Supplementary note: single and paired residue swaps in a three-helix minibinder against a plant regulator of Vps4 activity

The surface that the binder covers is mostly one face of a helical stretch near the start of the target chain. It is largely greasy, with polar and charged residues along its edges, and a small acidic patch from further along the chain lies beside it. The target is the Regulator of Vps4 activity in the MVB pathway protein from Lamiales, possibly a single domain of it. All structures and binding outcomes described here are computed, and none has been measured.

Target sequence: MLASLAISRIAIIKNLHTVKCSQAESDVIQLLKLGHQNQAIVRVEQVIKEQNILDAYVLIENYCYLLVERAEMVKNSRECPAELKETVSTLIFAASRCADFPELQEIRVLFTSKFGKEFAKSSVELENNCTVYPKMIQRFSTQQPSLESRQNLLKQIAKHNGITLQLDHDEVFDISNTVKQKDEQLHMHTSNE

Starting binder sequence: MSRREKKKRARRLFAELVEQYKKGYGLTDEQSVMLEAGLRKFAYEKFDDLDEIERFLRIFIRQ

In silico complex, binder last:
């Protein structure tokens, strides 16, 4: 029941972040159409962040489905079953990073009570022998997306919208010096398509 | 309750749920419209009838 409620909450959260992702993408498209390529490369970071969040919730959803399927195994075990250690630890980690997900917080509380504070602490703090799924850690990372990732997504957005980019020809984007600056501009030609 | 009245109540409940997210996340009016449309599409695809949709919405609307 609790995992099923979490799945329903995830549907709401995914809709929210789909909206935020679409708006961020629209902002990038508008910047590209205005020839503000430097601003677009900065703004595309938000699109990547929203995509990572959506991917994280897909993973959480899949783990919740597995919990529903394996409910008796979890109920009947004193220690976390080996085949569910990744699932349980990853959901505990995700709960520690999601502020507005009450059902996931309840799942974290239940797992902490059932499998112990040490197991839960290692999952939250990412201790060396934790079983948290590395891709979940990546999706919740606060690290800035690489310049390559931002350029690749910008190329995809431009291509889908019929906009010609100068990224392969221009070496203007220096991630070490300009990623946070808003006023730097590149000259580019906007194609009509 | 008639089907028309249940539809009106469901629309009001969708708006109420969306308003909670609008306030909590600082959404624009446009984003709120998009969220409501997405949630309606999900709910009508997921659930068999309006009573189930209302139960879903009332679970997640803060009292």
């Amino acid at each position: 029941m609790l995992a099923s409620l979490a799945i329903s909450r995830i549907a709401i959260i995914k809709n929210l972040h789909t909206v935020k992702c679409s708006q961020a993408e629209s902002d990038v498209i508008q910047l590209l159409k205005l020839g503000h390529q430097n601003q677009a490369i900065v703004r595309v970071e938000q699109v990547i962040k929203e995509q990572n969040i959506l991917d994280a919730y897909v993973l959480i959803e899949n783990y919740c489905y597995l919990l529903v399927e394996r409910a008796e195994m979890v109920k009947n075990s004193r220690e976390c079953p080996a085949e569910l250690k990744e699932t349980v630890s990853t959901l505990i980690f995700a709960a520690s990073r999601c502020a507005d997900f009450p059902e996931l917080q309840e799942i974290r509380v239940l797992f902490t009570s059932k499998f112990g504070k040490e197991f839960a602490k290692s999952s939250v703090e990412l201790e060396n022998n934790c079983t948290v799924y590395p891709k979940m850690i990546q999706r919740f990372s606060t690290q800035q997306p690489s310049l390559e990732s931002r350029q690749n997504l910008l190329k995809q957005i431009a291509k889908h919208n019929g906009i010609t980019l100068q990224l392969d020809h221009d070496e203007v984007f220096d991630i070490s010096n300009t990623v946070k600056q808003k006023d730097e501009q590149l000259h580019m030609h906007t194609s009509n398509e | 309750m008639s089907r028309r009245e249940k539809k009106k109540r469901a629309r009001r409940l969708f708006a109420e749920l969306v308003e909670q997210y609008k306030k909590g996340y600082g959404l624009t009016d446009e984003q709120s419209v998009m969220l409501e449309a997405g949630l309606r599409k999900f709910a009508y695809e997921k659930f068999d009838d309006l009573d189930e949709i209302e139960r879903f919405l009332r679970i997640f609307i803060r009292q």

On the target, the greasy part of the site is formed by L5, A11, I12, I13, L16 and V19. S8, R9, N15, K20 and Q23 add polar or charged groups, and D100 and E103 form the acidic patch. The 63-residue binder meets this surface with three helices and a loop. From its first helix, Y21 hydrogen-bonds to target R9 and packs against I12 and L16, while Y25 packs against L16. Loop residue L27 also covers L16. On the second helix, Q31 and M34 lie against V19, L35 against N15 and L16, L39 against I12 and N15, and F42 against A11. On the third, F56 sits on S8 and I12, I59 on L5, and F60 on S8, R9 and I12. Each trial below is compared with the best design so far, which at first is this starting binder.

Trial 1 makes the swaps G38L/F60W. G38, on the second helix, only grazes target N15, whereas F60 is a main contact of the third helix, covering S8, R9 and I12. The pair ranks far worse, and the starting binder remains the best design so far. The model reaches no trustworthy placement for the altered binder, so new contacts cannot be read. Both swaps add bulk, which may not fit a closely packed interface, but the trial does not separate them.

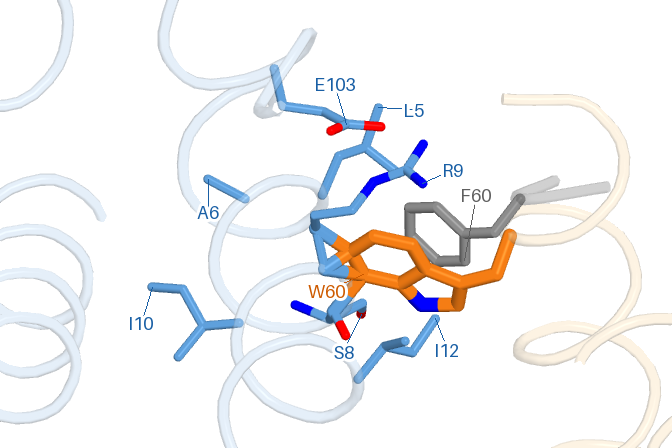
Close-up of F60W with target residues including S8, R9, I12 and E103; the old side chain is gray, the new one orange and the target's residues blue. Dashes in these pictures mark polar contacts in a single prediction; only those that persist from model to model count as bonds in the text.

Trial 2 makes the swaps L27Y/Q31W. Loop residue L27 packs against target L16, and Q31, on the second helix, lies against V19. Predicted binding is far weaker with the two together, and the starting binder is kept. Again the computed position is too uncertain to interpret. Both new side chains are large aromatics, so crowding around L16 and V19 is a plausible cause, though either swap could be responsible.

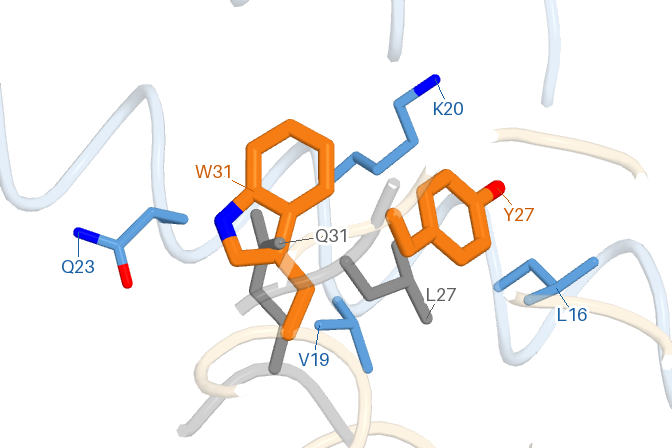
Close-up of Q31W and L27Y with target residues L16, V19, K20 and Q23.

Trial 3 makes the swaps L27R/F56L. L27 is the same loop contact to target L16, and F56, on the third helix, covers S8 and I12. This combination is predicted to impair binding severely, so it is not carried forward. No reliable docked arrangement emerges. One swap puts a positive charge where a greasy side chain met L16, and the other removes an aromatic ring; either loss could matter.

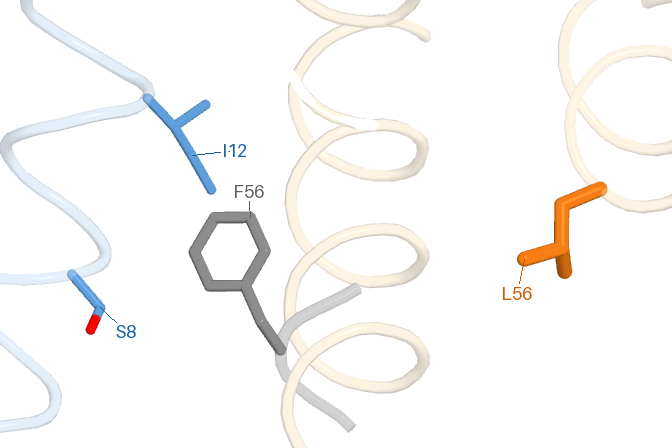
Close-up of F56L, laid onto the earlier design's pose, with target residues S8 and I12.

Trial 4 makes the swaps Q31I/L39V, both on the second helix. Q31 packs against target V19, and L39 against I12 and N15. The design ranks far worse, and the starting binder stays in place. Here the contacts can be read: I31 keeps V19 and adds Q23, V39 keeps N15 but loses I12, and the unchanged Y21 loses its packing on L16. The lost greasy contacts agree with the direction of the result, but they do not show which swap is to blame.

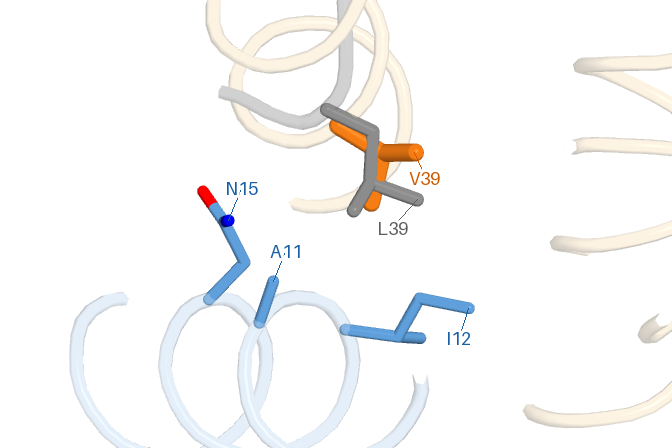
Close-up of L39V with target residues A11, I12 and N15.

Trial 5 makes the swaps Y21M/R62N. Y21, on the first helix, hydrogen-bonds to target R9 and packs against I12 and L16; R62, near the end of the chain, lightly touches D100. Predicted binding is about the same, and the starting binder remains the best design so far. M21 keeps only I12, and N62 has no lasting contact with the target, while Q31 gains a hydrogen bond to Q23. That gain may offset part of what is lost, but the contacts do not prove it.

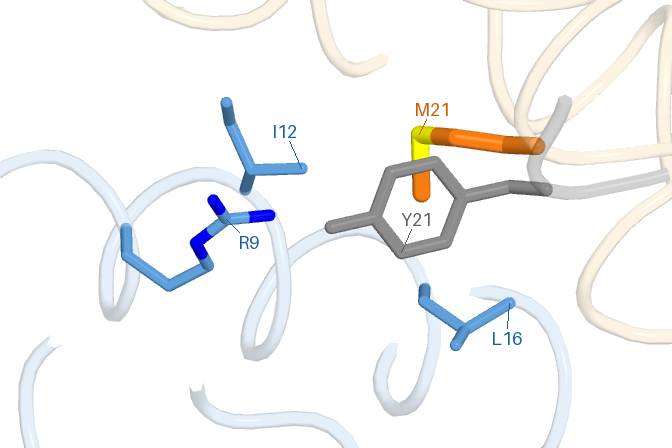
Close-up of Y21M with target residues R9, I12 and L16.

Trial 6 makes the swaps M34N/F60T. M34 packs against target V19 from the second helix, and F60 covers S8, R9 and I12 from the third. The pair is predicted to impair binding by a large margin, and neither swap is kept. The model is unsure where this binder sits. Both replacements are smaller than the residues they replace, so lost contact area is a likely reason, shared between them in unknown proportion.

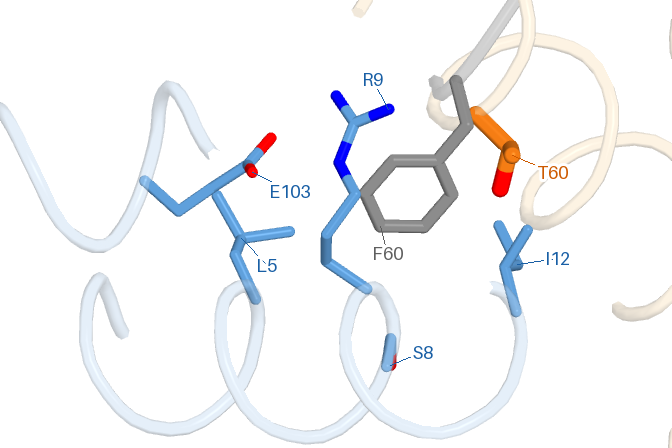
Close-up of F60T, laid onto the earlier design's pose, with target residues including S8, R9, I12 and E103.

Trial 7 makes the swaps E30R/F56N. E30, at the second helix, brushes target Q23, and F56 packs against S8 and I12. The result ranks far worse than the best design so far, which does not change. R30 still only brushes Q23, while N56 loses S8 and I12 and keeps a faint touch on L5. Elsewhere, Q31 now packs against Q23, and the backbone of F60 hydrogen-bonds to R9. These gains do not make up the deficit, and the likeliest cause is the loss of a large aromatic side chain over I12, although E30R also reverses a charge.

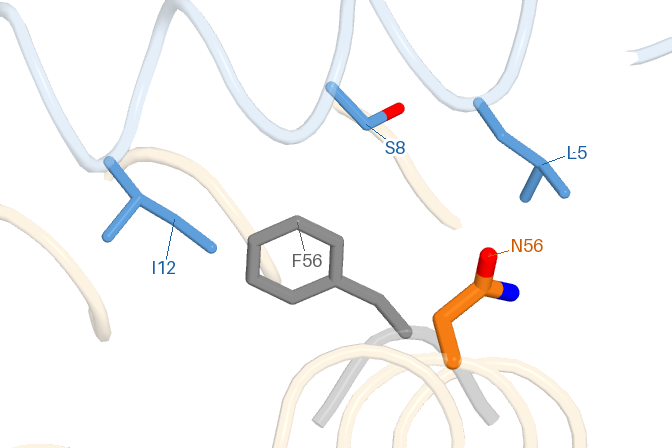
Close-up of F56N with target residues L5, S8 and I12.

Trial 8 makes the swaps R40Y/F60T. R40, on the second helix, has no lasting contact with the target; F60 covers S8, R9 and I12. Predicted binding is much weaker, and the starting binder is retained. The placement is not dependable enough to list contacts. Since R40 was not touching the target, the loss of the ring at position 60 is the more natural suspect, but this pairing cannot confirm it.

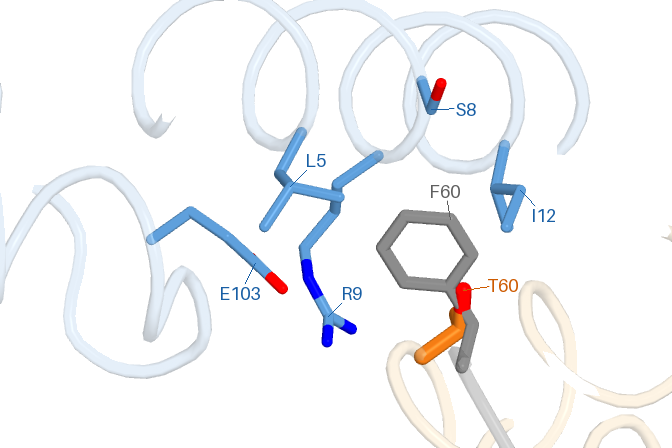
Close-up of F60T with target residues including S8, R9, I12 and E103.

Trial 9 makes the swaps L17Y/M34Y. L17, on the first helix, lightly touches target I12, and M34 packs against V19. The design ranks far worse and is set aside. The model gives no settled pose. Two bulky rings arrive at once on neighboring helices, and crowding may be the problem, with no way to divide the effect between them.

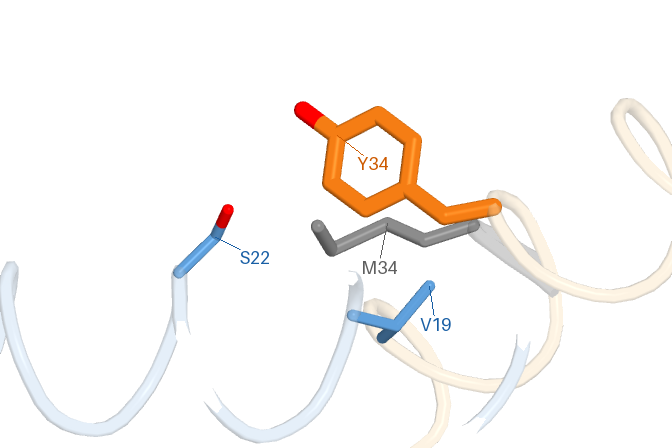
Close-up of M34Y with target residues V19 and S22.

Trial 10 makes the swaps Y21M/Y25I, both on the first helix. Y21 hydrogen-bonds to target R9 and packs against I12 and L16, and Y25 packs against L16. Together they are predicted to impair binding strongly, and the starting binder is still the best design so far. Yet M21 keeps I12 and L16, I25 keeps L16, Q31 gains packing on Q23, and L35 gains V19. Only the hydrogen bond to R9 disappears, as it also did in trial 5 without a clear penalty. The listed contacts therefore do not explain the size of the drop.

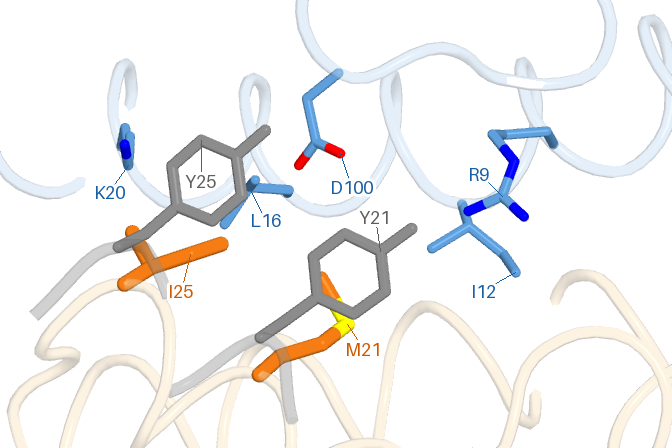
Close-up of Y21M and Y25I with target residues including R9, I12, L16 and D100.

Trial 11 makes the swaps M34Q/F60H. M34 packs against target V19, and F60 against S8, R9 and I12. The pair ranks better, so both swaps are carried forward and this binder becomes the best design so far. Q34 still packs against V19. H60 keeps all three packing partners and adds side-chain hydrogen bonds to S8 and R9, along with one from its backbone to R9; L17 now packs against I12. A likely reason is that histidine keeps an aromatic ring while offering polar groups to S8 and R9, though M34Q may contribute too.

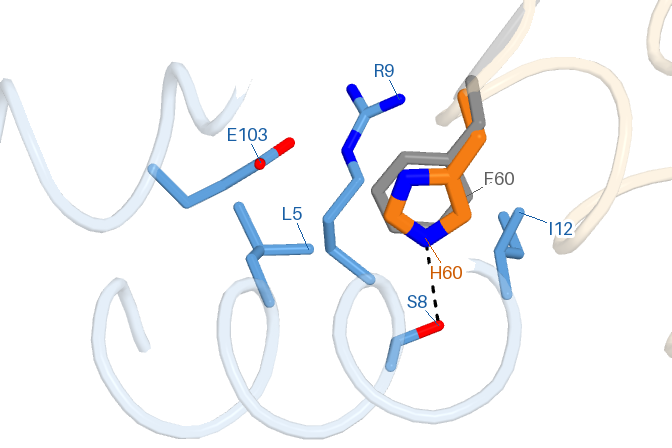
Close-up of F60H with target residues including S8, R9, I12 and E103.

Trial 12, built on that design, makes the swaps L27F/L35E. L27 packs against target L16, and L35, on the second helix, against N15 and L16. Predicted binding drops a long way, and the design from trial 11 stands. There is no confident arrangement to inspect. A negative charge in place of a leucine against L16 is an obvious liability, but the larger ring at position 27 may also count.

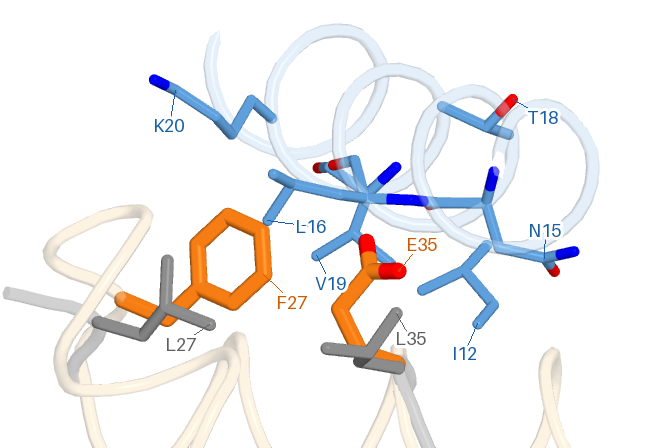
Close-up of L35E and L27F, laid onto the earlier design's pose, with target residues including N15, L16 and V19.

Trial 13 makes the swaps L17E/F42Y. L17 packs against target I12, and F42, on the second helix, against A11. The pair ranks far worse and is not kept. E17 forms a salt bridge with R9 but gives up I12; Y42 still packs against A11, and H60 loses its hydrogen bond to S8. The new salt bridge evidently does not compensate in the prediction, perhaps because a charged side chain has replaced a greasy one beside I12.

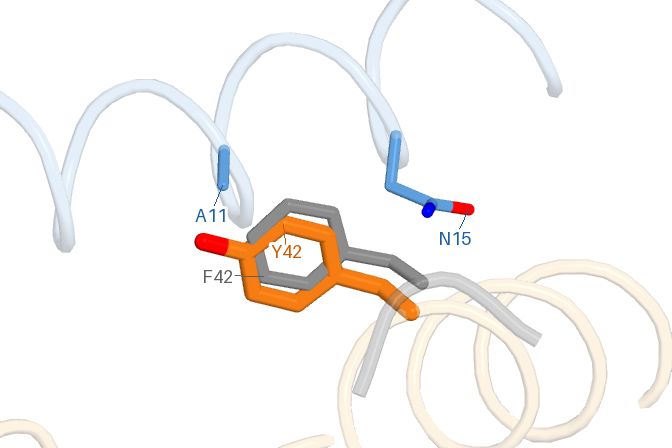
Close-up of F42Y with target residues A11 and N15.

Trial 14 makes the swaps L39V/F47Y. L39 packs against target I12 and N15, while F47, in a loop, has no lasting contact with the target. The pair is predicted to improve binding; both swaps are carried forward, giving a new best design so far. V39 holds on to I12 and N15, Y47 lightly touches S8, and H60 gains a hydrogen bond to E103. That added polar contact may help, but which swap matters more is not resolved.

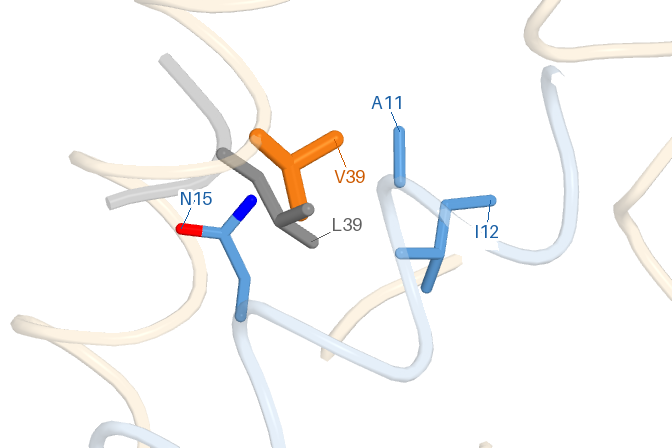
Close-up of L39V with target residues A11, I12 and N15.

Trial 15 makes the swaps Q34F/F56Q. Q34 packs against target V19, and F56 against S8 and I12. This version ranks far worse, leaving the design from trial 14 in place. Its position on the target is not predicted with any confidence. F56Q removes an aromatic ring from above I12, a probable cost, while Q34F adds bulk against V19; the two effects cannot be told apart.

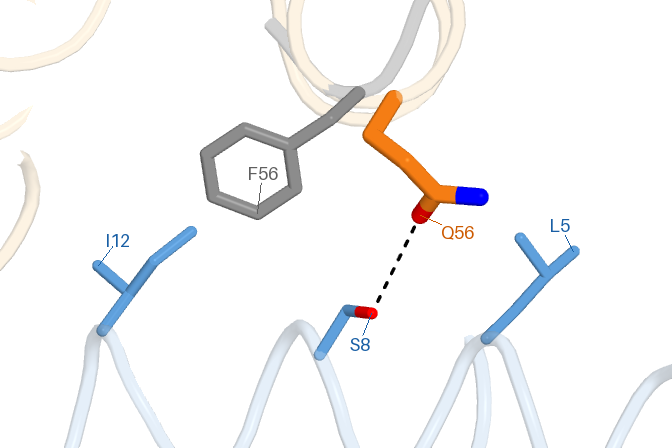
Close-up of F56Q with target residues L5, S8 and I12.

The overall best is therefore the design from trial 14, which differs from the starting binder by M34Q/L39V/F47Y/F60H and is predicted to bind far better than it. Its computed interface is confident, and it also shows Y25 hydrogen-bonding to target D100 and R62 forming a salt bridge with that residue.

Final binder sequence: MSRREKKKRARRLFAELVEQYKKGYGLTDEQSVQLEAGVRKFAYEKYDDLDEIERFLRIHIRQ

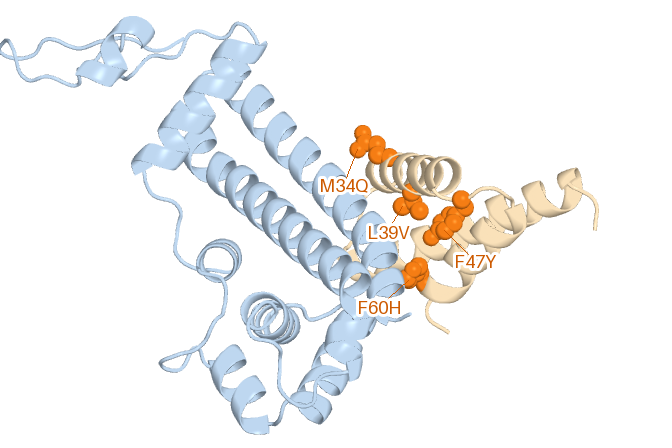
The whole final complex, with the target in pale blue, the binder in pale orange and the side chains that differ from the start as orange spheres.

Taken together, the predictions favor a binder that covers the target's I12, L16 and V19 with well-fitted greasy or aromatic side chains and places polar groups at the rim. Position 60 is the clearest example: an aromatic ring that can also hydrogen-bond, as histidine does with S8, R9 and E103, appears in the better designs, while tryptophan and threonine appear only in far weaker ones. Position 56 seems to need phenylalanine over S8 and I12, since leucine, asparagine and glutamine all accompany large predicted losses. Leucine is favored at 27 and 35 against L16, and at 17 against I12. Position 34 needs a side chain that lies along V19 without crowding it; methionine and glutamine both do so, whereas asparagine, tyrosine and phenylalanine come with poor results. Position 39 accepts leucine or valine, provided contact with I12 is kept. Tyrosine at 21 reaches R9, but methionine there costs little in one pairing, so that hydrogen bond looks useful rather than essential. Y25, F42 and I59 also contribute contacts, though their individual importance is less well tested or not tested at all.

What the predictions advise against is charge facing the greasy strip, extra bulk where the fit is already close, and small or non-aromatic replacements at 56 and 60. Every trial changes two residues at once, so these lessons describe patterns across pairs, not proven effects of single swaps.